# A nanobody interface on a Thermus scotoductus NAD(P)-binding domain

A tryptophan on a β-strand, flanked by aliphatic side chains and a second, helical tryptophan, marks this site on the NAD(P)-binding domain-containing protein of Thermus scotoductus. The binder is a nanobody (VHH). All structures and outcomes here are computed predictions, and none has been measured.

Target sequence, possibly one domain of the protein: MLGLIGLGRMGLSMAKRWRARSLPVVGYDPDLEAQARARKEGIRVASSLADLAGQLTSPKTFWLMVPAGAVDSVLEGLAPYLSPEDLVVDGGNSFYRESQRRGEALAQKGVGFVDVGVSGFPG

Starting nanobody: QVQLVESGGGLVQAEGSLRLSCLVSGDTSGILIMGWYRQAPGKQREFVARIQINGLIYYADSVRGRFTISKDNSKKTLYLQMGSLQPEDTAVYYCRLIGLSRYWGQGTQVTVSS

This is the structural model for those sequences.
Amino acid sequence: MLGLIGLGRMGLSMAKRWRARSLPVVGYDPDLEAQARARKEGIRVASSLADLAGQLTSPKTFWLMVPAGAVDSVLEGLAPYLSPEDLVVDGGNSFYRESQRRGEALAQKGVGFVDVGVSGFPG
Amino acid sequence: QVQLVESGGGLVQAEGSLRLSCLVSGDTSGILIMGWYRQAPGKQREFVARIQINGLIYYADSVRGRFTISKDNSKKTLYLQMGSLQPEDTAVYYCRLIGLSRYWGQGTQVTVSS
């Protein structure tokens, strides 16, 4: 079960692609319109970050599909729910040095951070 | 599915070197991190080294400067070059892949004699 934060156009497209590969996903977006659109497409949507984290099996994976400027705010909101061995993936277009800073900060908590961007999808 | 097979472990004298290999088979799309962990007798499994898809490499403090992680994508193989080995490096070494799914290898024993 993967957590997806950010249900804009790119996030929703990613969620549908994962579901087609039988990868279970729960989405979240603070925008209620984005939540409604994702649910209409058949995507499971959590009501809050707490609800999202509660639906994931440890160790948790959170995939961020949010604007680069929102990444730090999302990480702050996730902080209470992050445990050692959890992974946060930044799927947006963050600047390299910001990704390095975030990785070092989370490593102190035993939490992984990887910036992959949309074009950096593995495979 | 993905399968991981470690090799290259064995008995080595202190200050010696070994190169571990992890052969990866199956569909690796969605893998973001490739790494090594180890577990000494009576201890918890601990992080050793990892290489991330964004190119960043991390080492545990205890191995930094002595161990080098690398990969060869054409051979689907992850490596750990271990130098200046000490008895404290004695452990079962595990290959680890992490991404959309998480995988462990079966482990390979490394024994460093004094």

Numbering runs sequentially along each chain and follows no antibody scheme. Each variant is made from, and compared with, the incumbent, the best design at that point.

## The tryptophan patch and neighbouring strands

The replacement L100I, in CDR3, ranks about level with the starting design, which remains the incumbent. Leucine lies in a hydrophobic patch formed by target L2, W18, L23 and W63. Isoleucine, which branches closer to the backbone, keeps L2 and L23 but exchanges the tryptophans for target F121. One set of nonpolar contacts appears to compensate for the other.

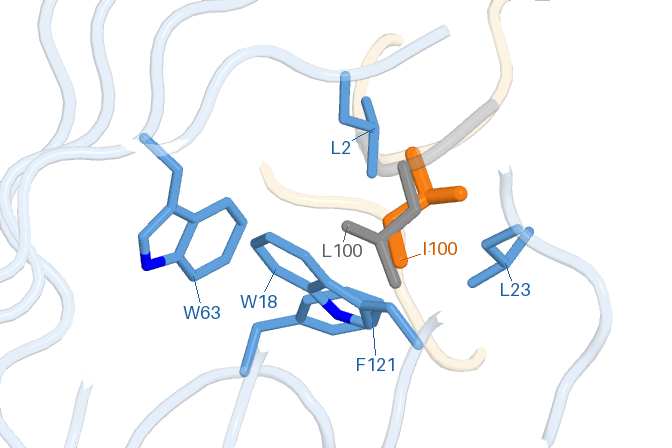
L100I is shown with the old side chain in gray, the new one in orange, and target L2, W18, L23, W63 and F121 in blue. These views use one predicted model apiece and draw its polar contacts as dashes; the discussion ignores those that don't recur across predictions.

In CDR2, N54I ranks worse and is dropped. Asparagine only grazes target V114 and D115, yet with isoleucine the nanobody has no reliably predicted placement. A purely nonpolar side chain may be a poor neighbour for the charged D115 and the polar backbone around it.

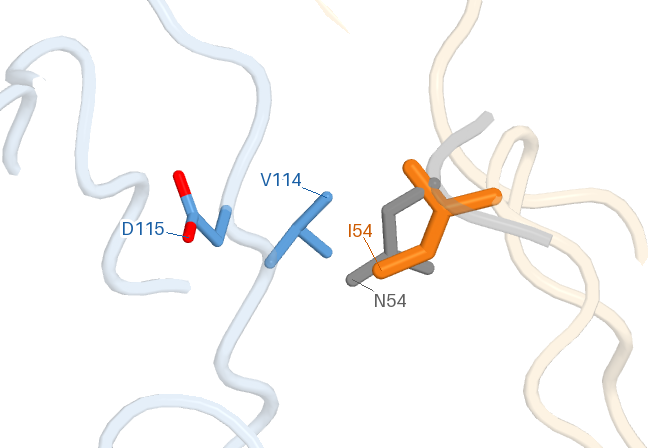
Binder N54I is drawn beside target V114 and D115.

A variant combining L32F in CDR1 with I98L in CDR3 ranks worse, and neither is kept. In the incumbent, binder L32 rests on target W63 and V89, while I98 brushes target L87. The variant's binding mode is uncertain, so its contacts cannot be read. Phenylalanine could crowd the strand surface, but its effect cannot be separated from that of I98L.

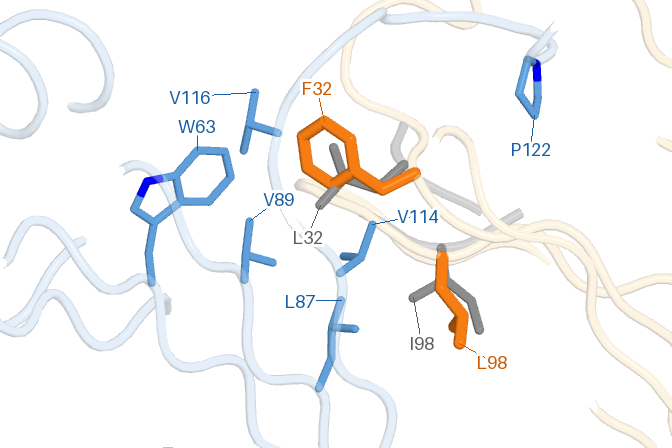
Binder L32F and I98L appear with target W63, L87, V89, V114, V116 and P122.

## The helical flank, the D115 strand and the base of CDR3

Together, L56F in CDR2 and I98K in CDR3 rank better, and both enter the incumbent. Where leucine reaches only target Y96, the larger phenylalanine extends along the helix to S99 and Q100 as well. Lysine trades a marginal contact with target L87 for a salt bridge to target E85. Binder Y58 also settles against target A107. Broader packing and charge pairing are both plausible contributors, and no variant isolates either.

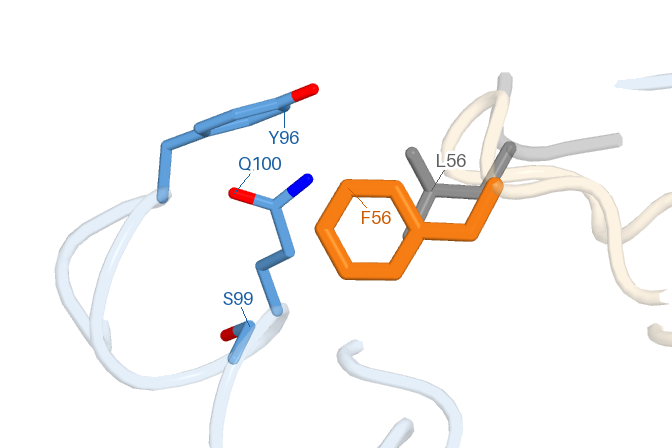
Binder L56F is shown against target Y96, S99 and Q100.

N54F, in CDR2, ranks far worse than this new incumbent and is discarded. The light contact of asparagine with target V114 and D115 gives way to a complex that cannot be modelled with confidence. Like isoleucine, phenylalanine removes a polar group, and its bulk may account for the steeper decline.

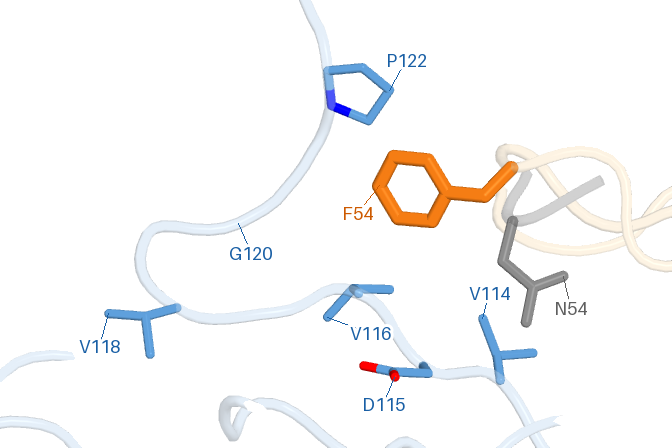
The view of binder N54F includes target V114, D115, V116, V118, G120 and P122.

At the base of CDR3, R96N ranks worse, so arginine stays. Neither side chain holds a persistent contact with the target, and the interface therefore offers no direct explanation. An effect on loop shape or local charge is possible.

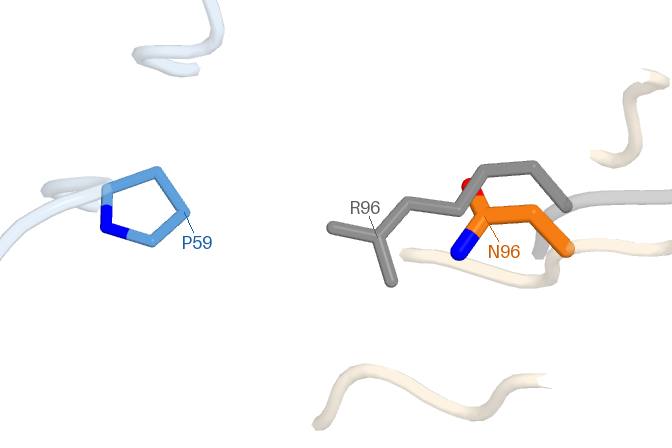
Binder R96N is drawn with target P59.

The CDR2 replacement N54D ranks better and is carried forward. Aspartate is nearly the same size as asparagine, but it turns a glancing approach into packing against target V114 and D115, with a hydrogen bond to the D115 backbone. Bringing two acidic residues together might seem unfavorable, yet a carboxylate is a good acceptor for a backbone amide. Taken with N54I and N54F, the result suggests that this position suits a compact, polar acceptor.

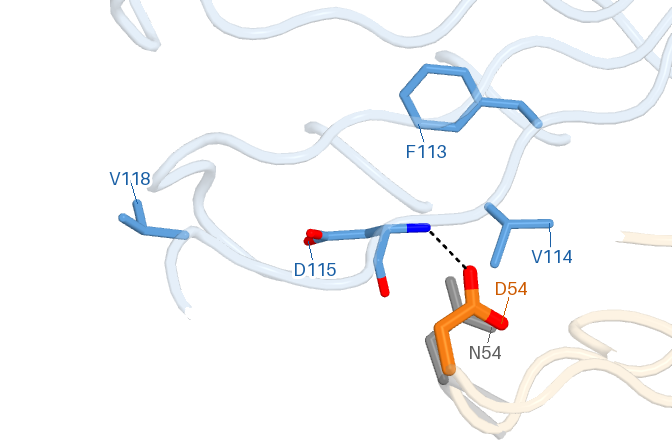
Binder N54D appears alongside target F113, V114, D115 and V118.

## The hydrophobic centre and its CDR2 border

Pairing R50I in CDR2 with L100I in CDR3 gives a variant that ranks far worse, and the incumbent stands. Arginine skims target A107, V111, G112 and F113, whereas isoleucine stays near A107 alone. Binder L100, by now lying against target W18, W63 and P122, exchanges these for F121 on becoming isoleucine.

Elsewhere, binder framework residue Y37 loses its packing and hydrogen bond with target E85, and binder Q52 comes off target V114. New contacts do not compensate: binder L32 meets V114, Y58 hydrogen bonds to the backbone of target Q100, and the Y59 backbone bonds to target Q108. Since L100I alone is neutral, R50I is the likelier cause, although that comparison comes from an earlier incumbent.

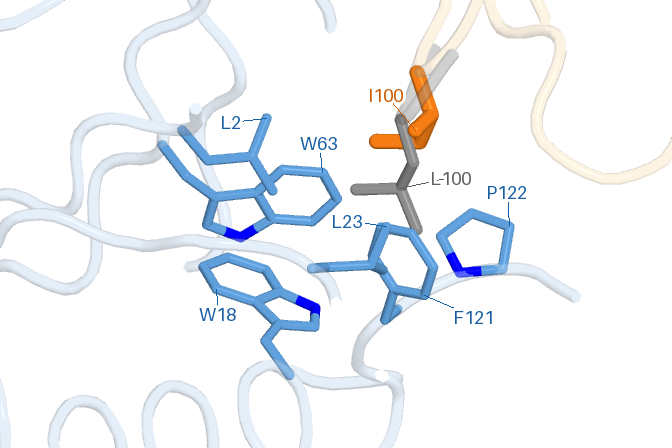
Binder L100I is shown among target L2, W18, L23, W63, F121 and P122.

With L100W in CDR3, the design ranks worse, and leucine is retained. The indole spreads over target L2, W18, L23, F121 and P122 but gives up W63. Binder L32 also loses target F121, and binder Q52 loses its packing against target V114. The large ring seems to cover more of the patch at the expense of neighbouring loops.

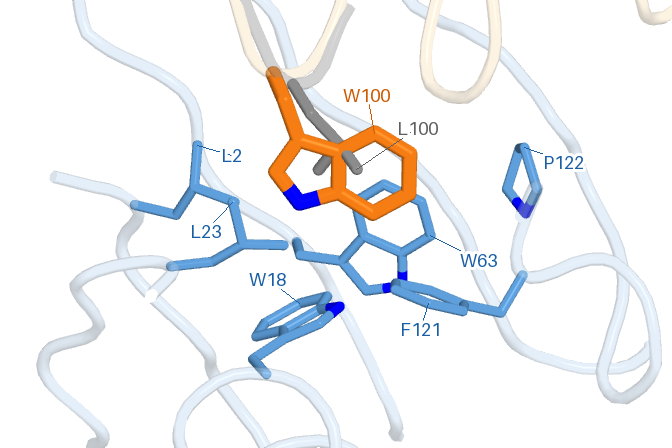
Target L2, W18, L23, W63, F121 and P122 are drawn around binder L100W.

The double replacement L32I and G99L, in CDR1 and CDR3, ranks far worse and is not adopted. In the incumbent, binder L32 contacts target W63, V89, V116 and F121, and G99 lies just within reach of target T61 and L87. No dependable arrangement emerges for the variant. Glycine may allow a close approach or a backbone turn that leucine cannot, though L32I may share responsibility.

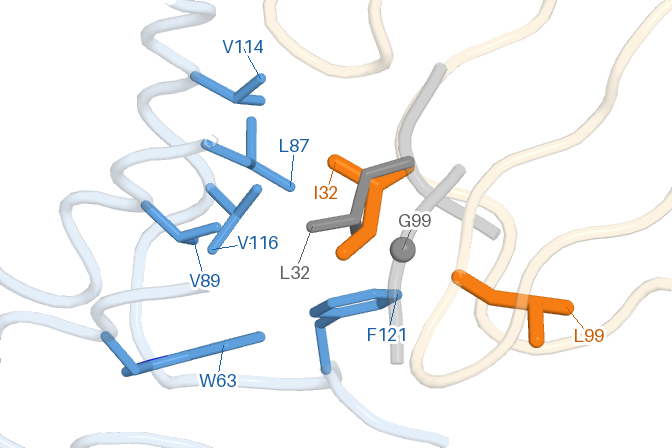
Binder L32I and G99L appear with target W63, L87, V89, V114, V116 and F121.

On its own, Q52V in CDR2 ranks far worse, leaving the incumbent unchanged. Glutamine hydrogen bonds to the backbone of target F113 while lying against V114. Valine is shorter and has no side-chain donor or acceptor, and the predicted docking becomes uncertain. The glutamine amide probably helps to position CDR2 along this strand.

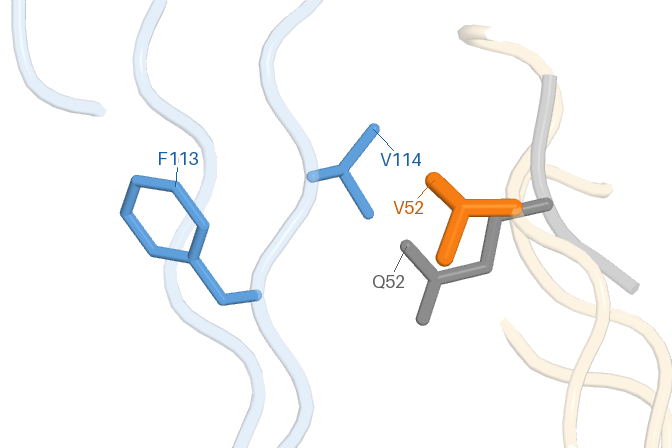
Binder Q52V is shown next to target F113 and V114.

## The E85 rim and adjoining surfaces

R96L, at the base of CDR3, ranks far worse and is set aside. Arginine now makes slight contact with target P59, and leucine has no lasting partner. The larger changes are indirect: binder K98 loses its salt bridge to target E85, R102 its hydrogen bond to the target K60 backbone, and I53 its packing against target V116. Because both a polar and a nonpolar replacement rank worse, arginine may serve to organize the residues that do engage the target.

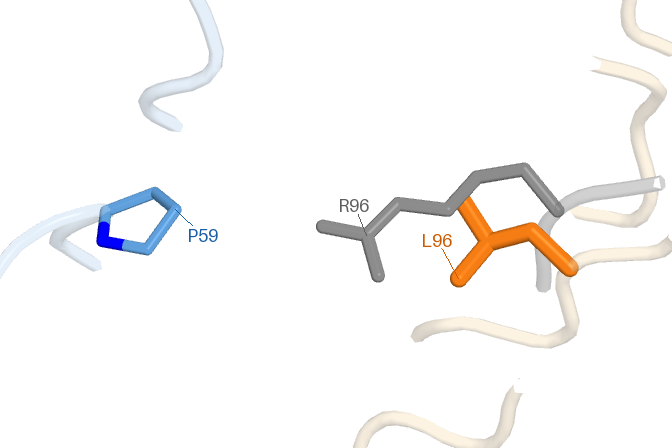
The view of binder R96L includes target P59.

A variant carrying Y58K in CDR2 and L100I in CDR3 ranks far worse, so neither goes forward. Tyrosine covers G103 and A107 on the target helix, while lysine keeps only A107. At binder position 100, contacts with target W18, W63 and P122 give way to L23 alone. A flat ring plausibly suits the shallow surface over a helical glycine, and the earlier neutral result for L100I points toward Y58K without isolating it.

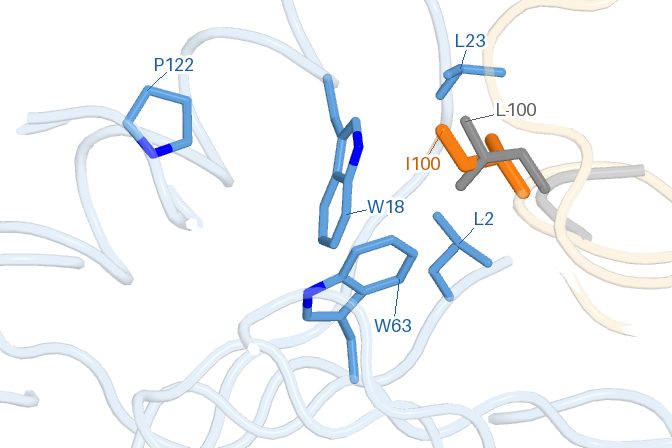
Binder L100I is drawn with target L2, W18, L23, W63 and P122.

Near the end of CDR3, R102V ranks worse, and arginine is kept. It lies against target P59 and hydrogen bonds to T61 and the backbones of K60 and E85, whereas valine finds no stable contact. Binder I33 and K98 gain packing against target L87, but the K98 salt bridge disappears, and binder L32 and I53 lose target F121 and V116, respectively. This rim appears to suit the reach and hydrogen-bond donors of arginine.

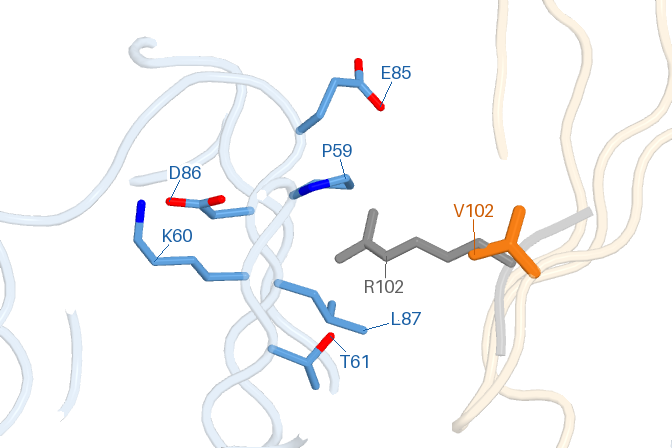
Binder R102V appears beside target P59, K60, T61, E85, D86 and L87.

When I31A in CDR1 is combined with G99V in CDR3, the variant ranks far worse and is dropped. The original residues make only faint contact, I31 with target F121 and G99 with target T61 and L87, and the variant cannot be placed reliably. Both variants that add a side chain at binder position 99 thus fare badly. This is consistent with a need for glycine, although each carries a second replacement.

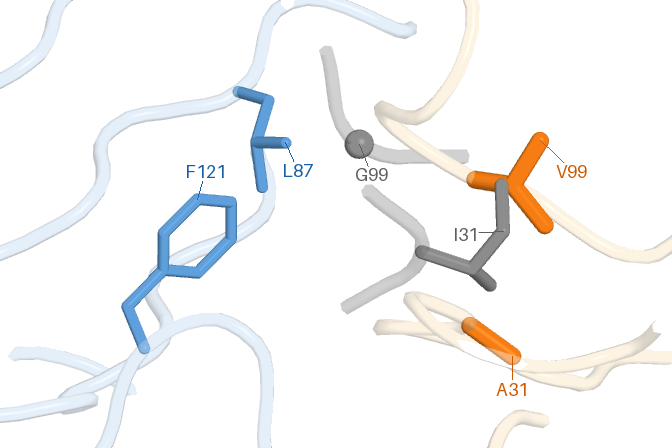
Binder G99V and I31A are shown with target L87 and F121.

L32V, in CDR1, ranks better and joins the incumbent. Leucine touches target W63, V89, V116 and F121, whereas the shorter valine rests on V114 alone. The contacts do not by themselves explain the gain. A smaller side chain may let the surrounding loops seat more easily, an idea compatible with the poor results for phenylalanine and isoleucine here, though neither is tested alone.

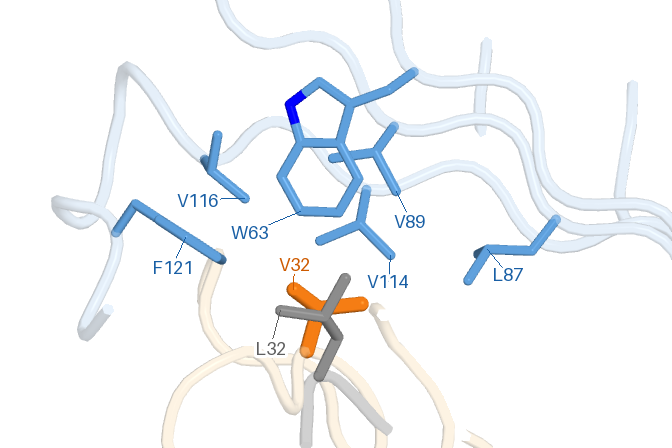
Binder L32V is drawn among target W63, L87, V89, V114, V116 and F121.

## The interface as a whole

The best design overall carries L32V, N54D, L56F and I98K. It ranks far better than the starting nanobody, and its interface is predicted with confidence.

Final nanobody: QVQLVESGGGLVQAEGSLRLSCLVSGDTSGIVIMGWYRQAPGKQREFVARIQIDGFIYYADSVRGRFTISKDNSKKTLYLQMGSLQPEDTAVYYCRLKGLSRYWGQGTQVTVSS

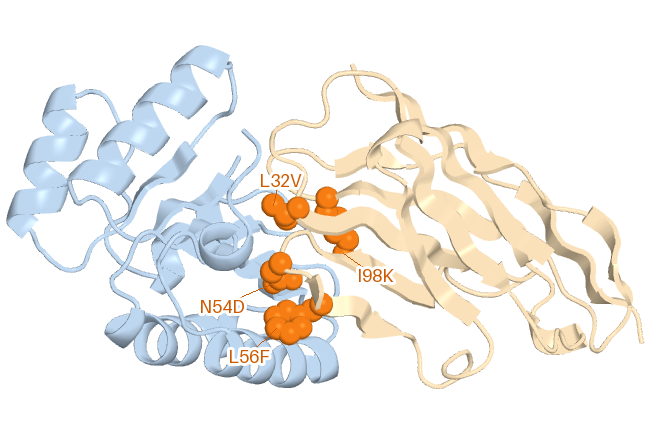
The final complex is shown with the target in pale blue, the binder in pale orange, and side chains that differ from the start as orange spheres.

The predictions favor moderately sized nonpolar side chains at the centre of the site. Binder L100 sits against target W18, L23, W63 and F121, while binder V32 and I33 cover target V114. Along the adjoining strand, they favor polar groups that reach the target backbone, with binder Q52 bonding to F113 and D54 to D115. Between them, binder I53 contacts target V116 and P122 and bonds through its backbone to S119. The helical flank appears to suit aromatic rings, with binder F56 over target Y96, S99 and Q100, and Y58 over target G103, E104 and A107.

At the rim, the favored design surrounds target E85 with binder K98, Y37 and R102, and elsewhere binder S29 hydrogen bonds to target R21. The predictions disfavor nonpolar replacements at binder positions 52, 54 and 102, tryptophan at 100, and loss of R96 despite its scant direct contact. On the less certain evidence of paired replacements, they also favor keeping R50, Y58 and G99.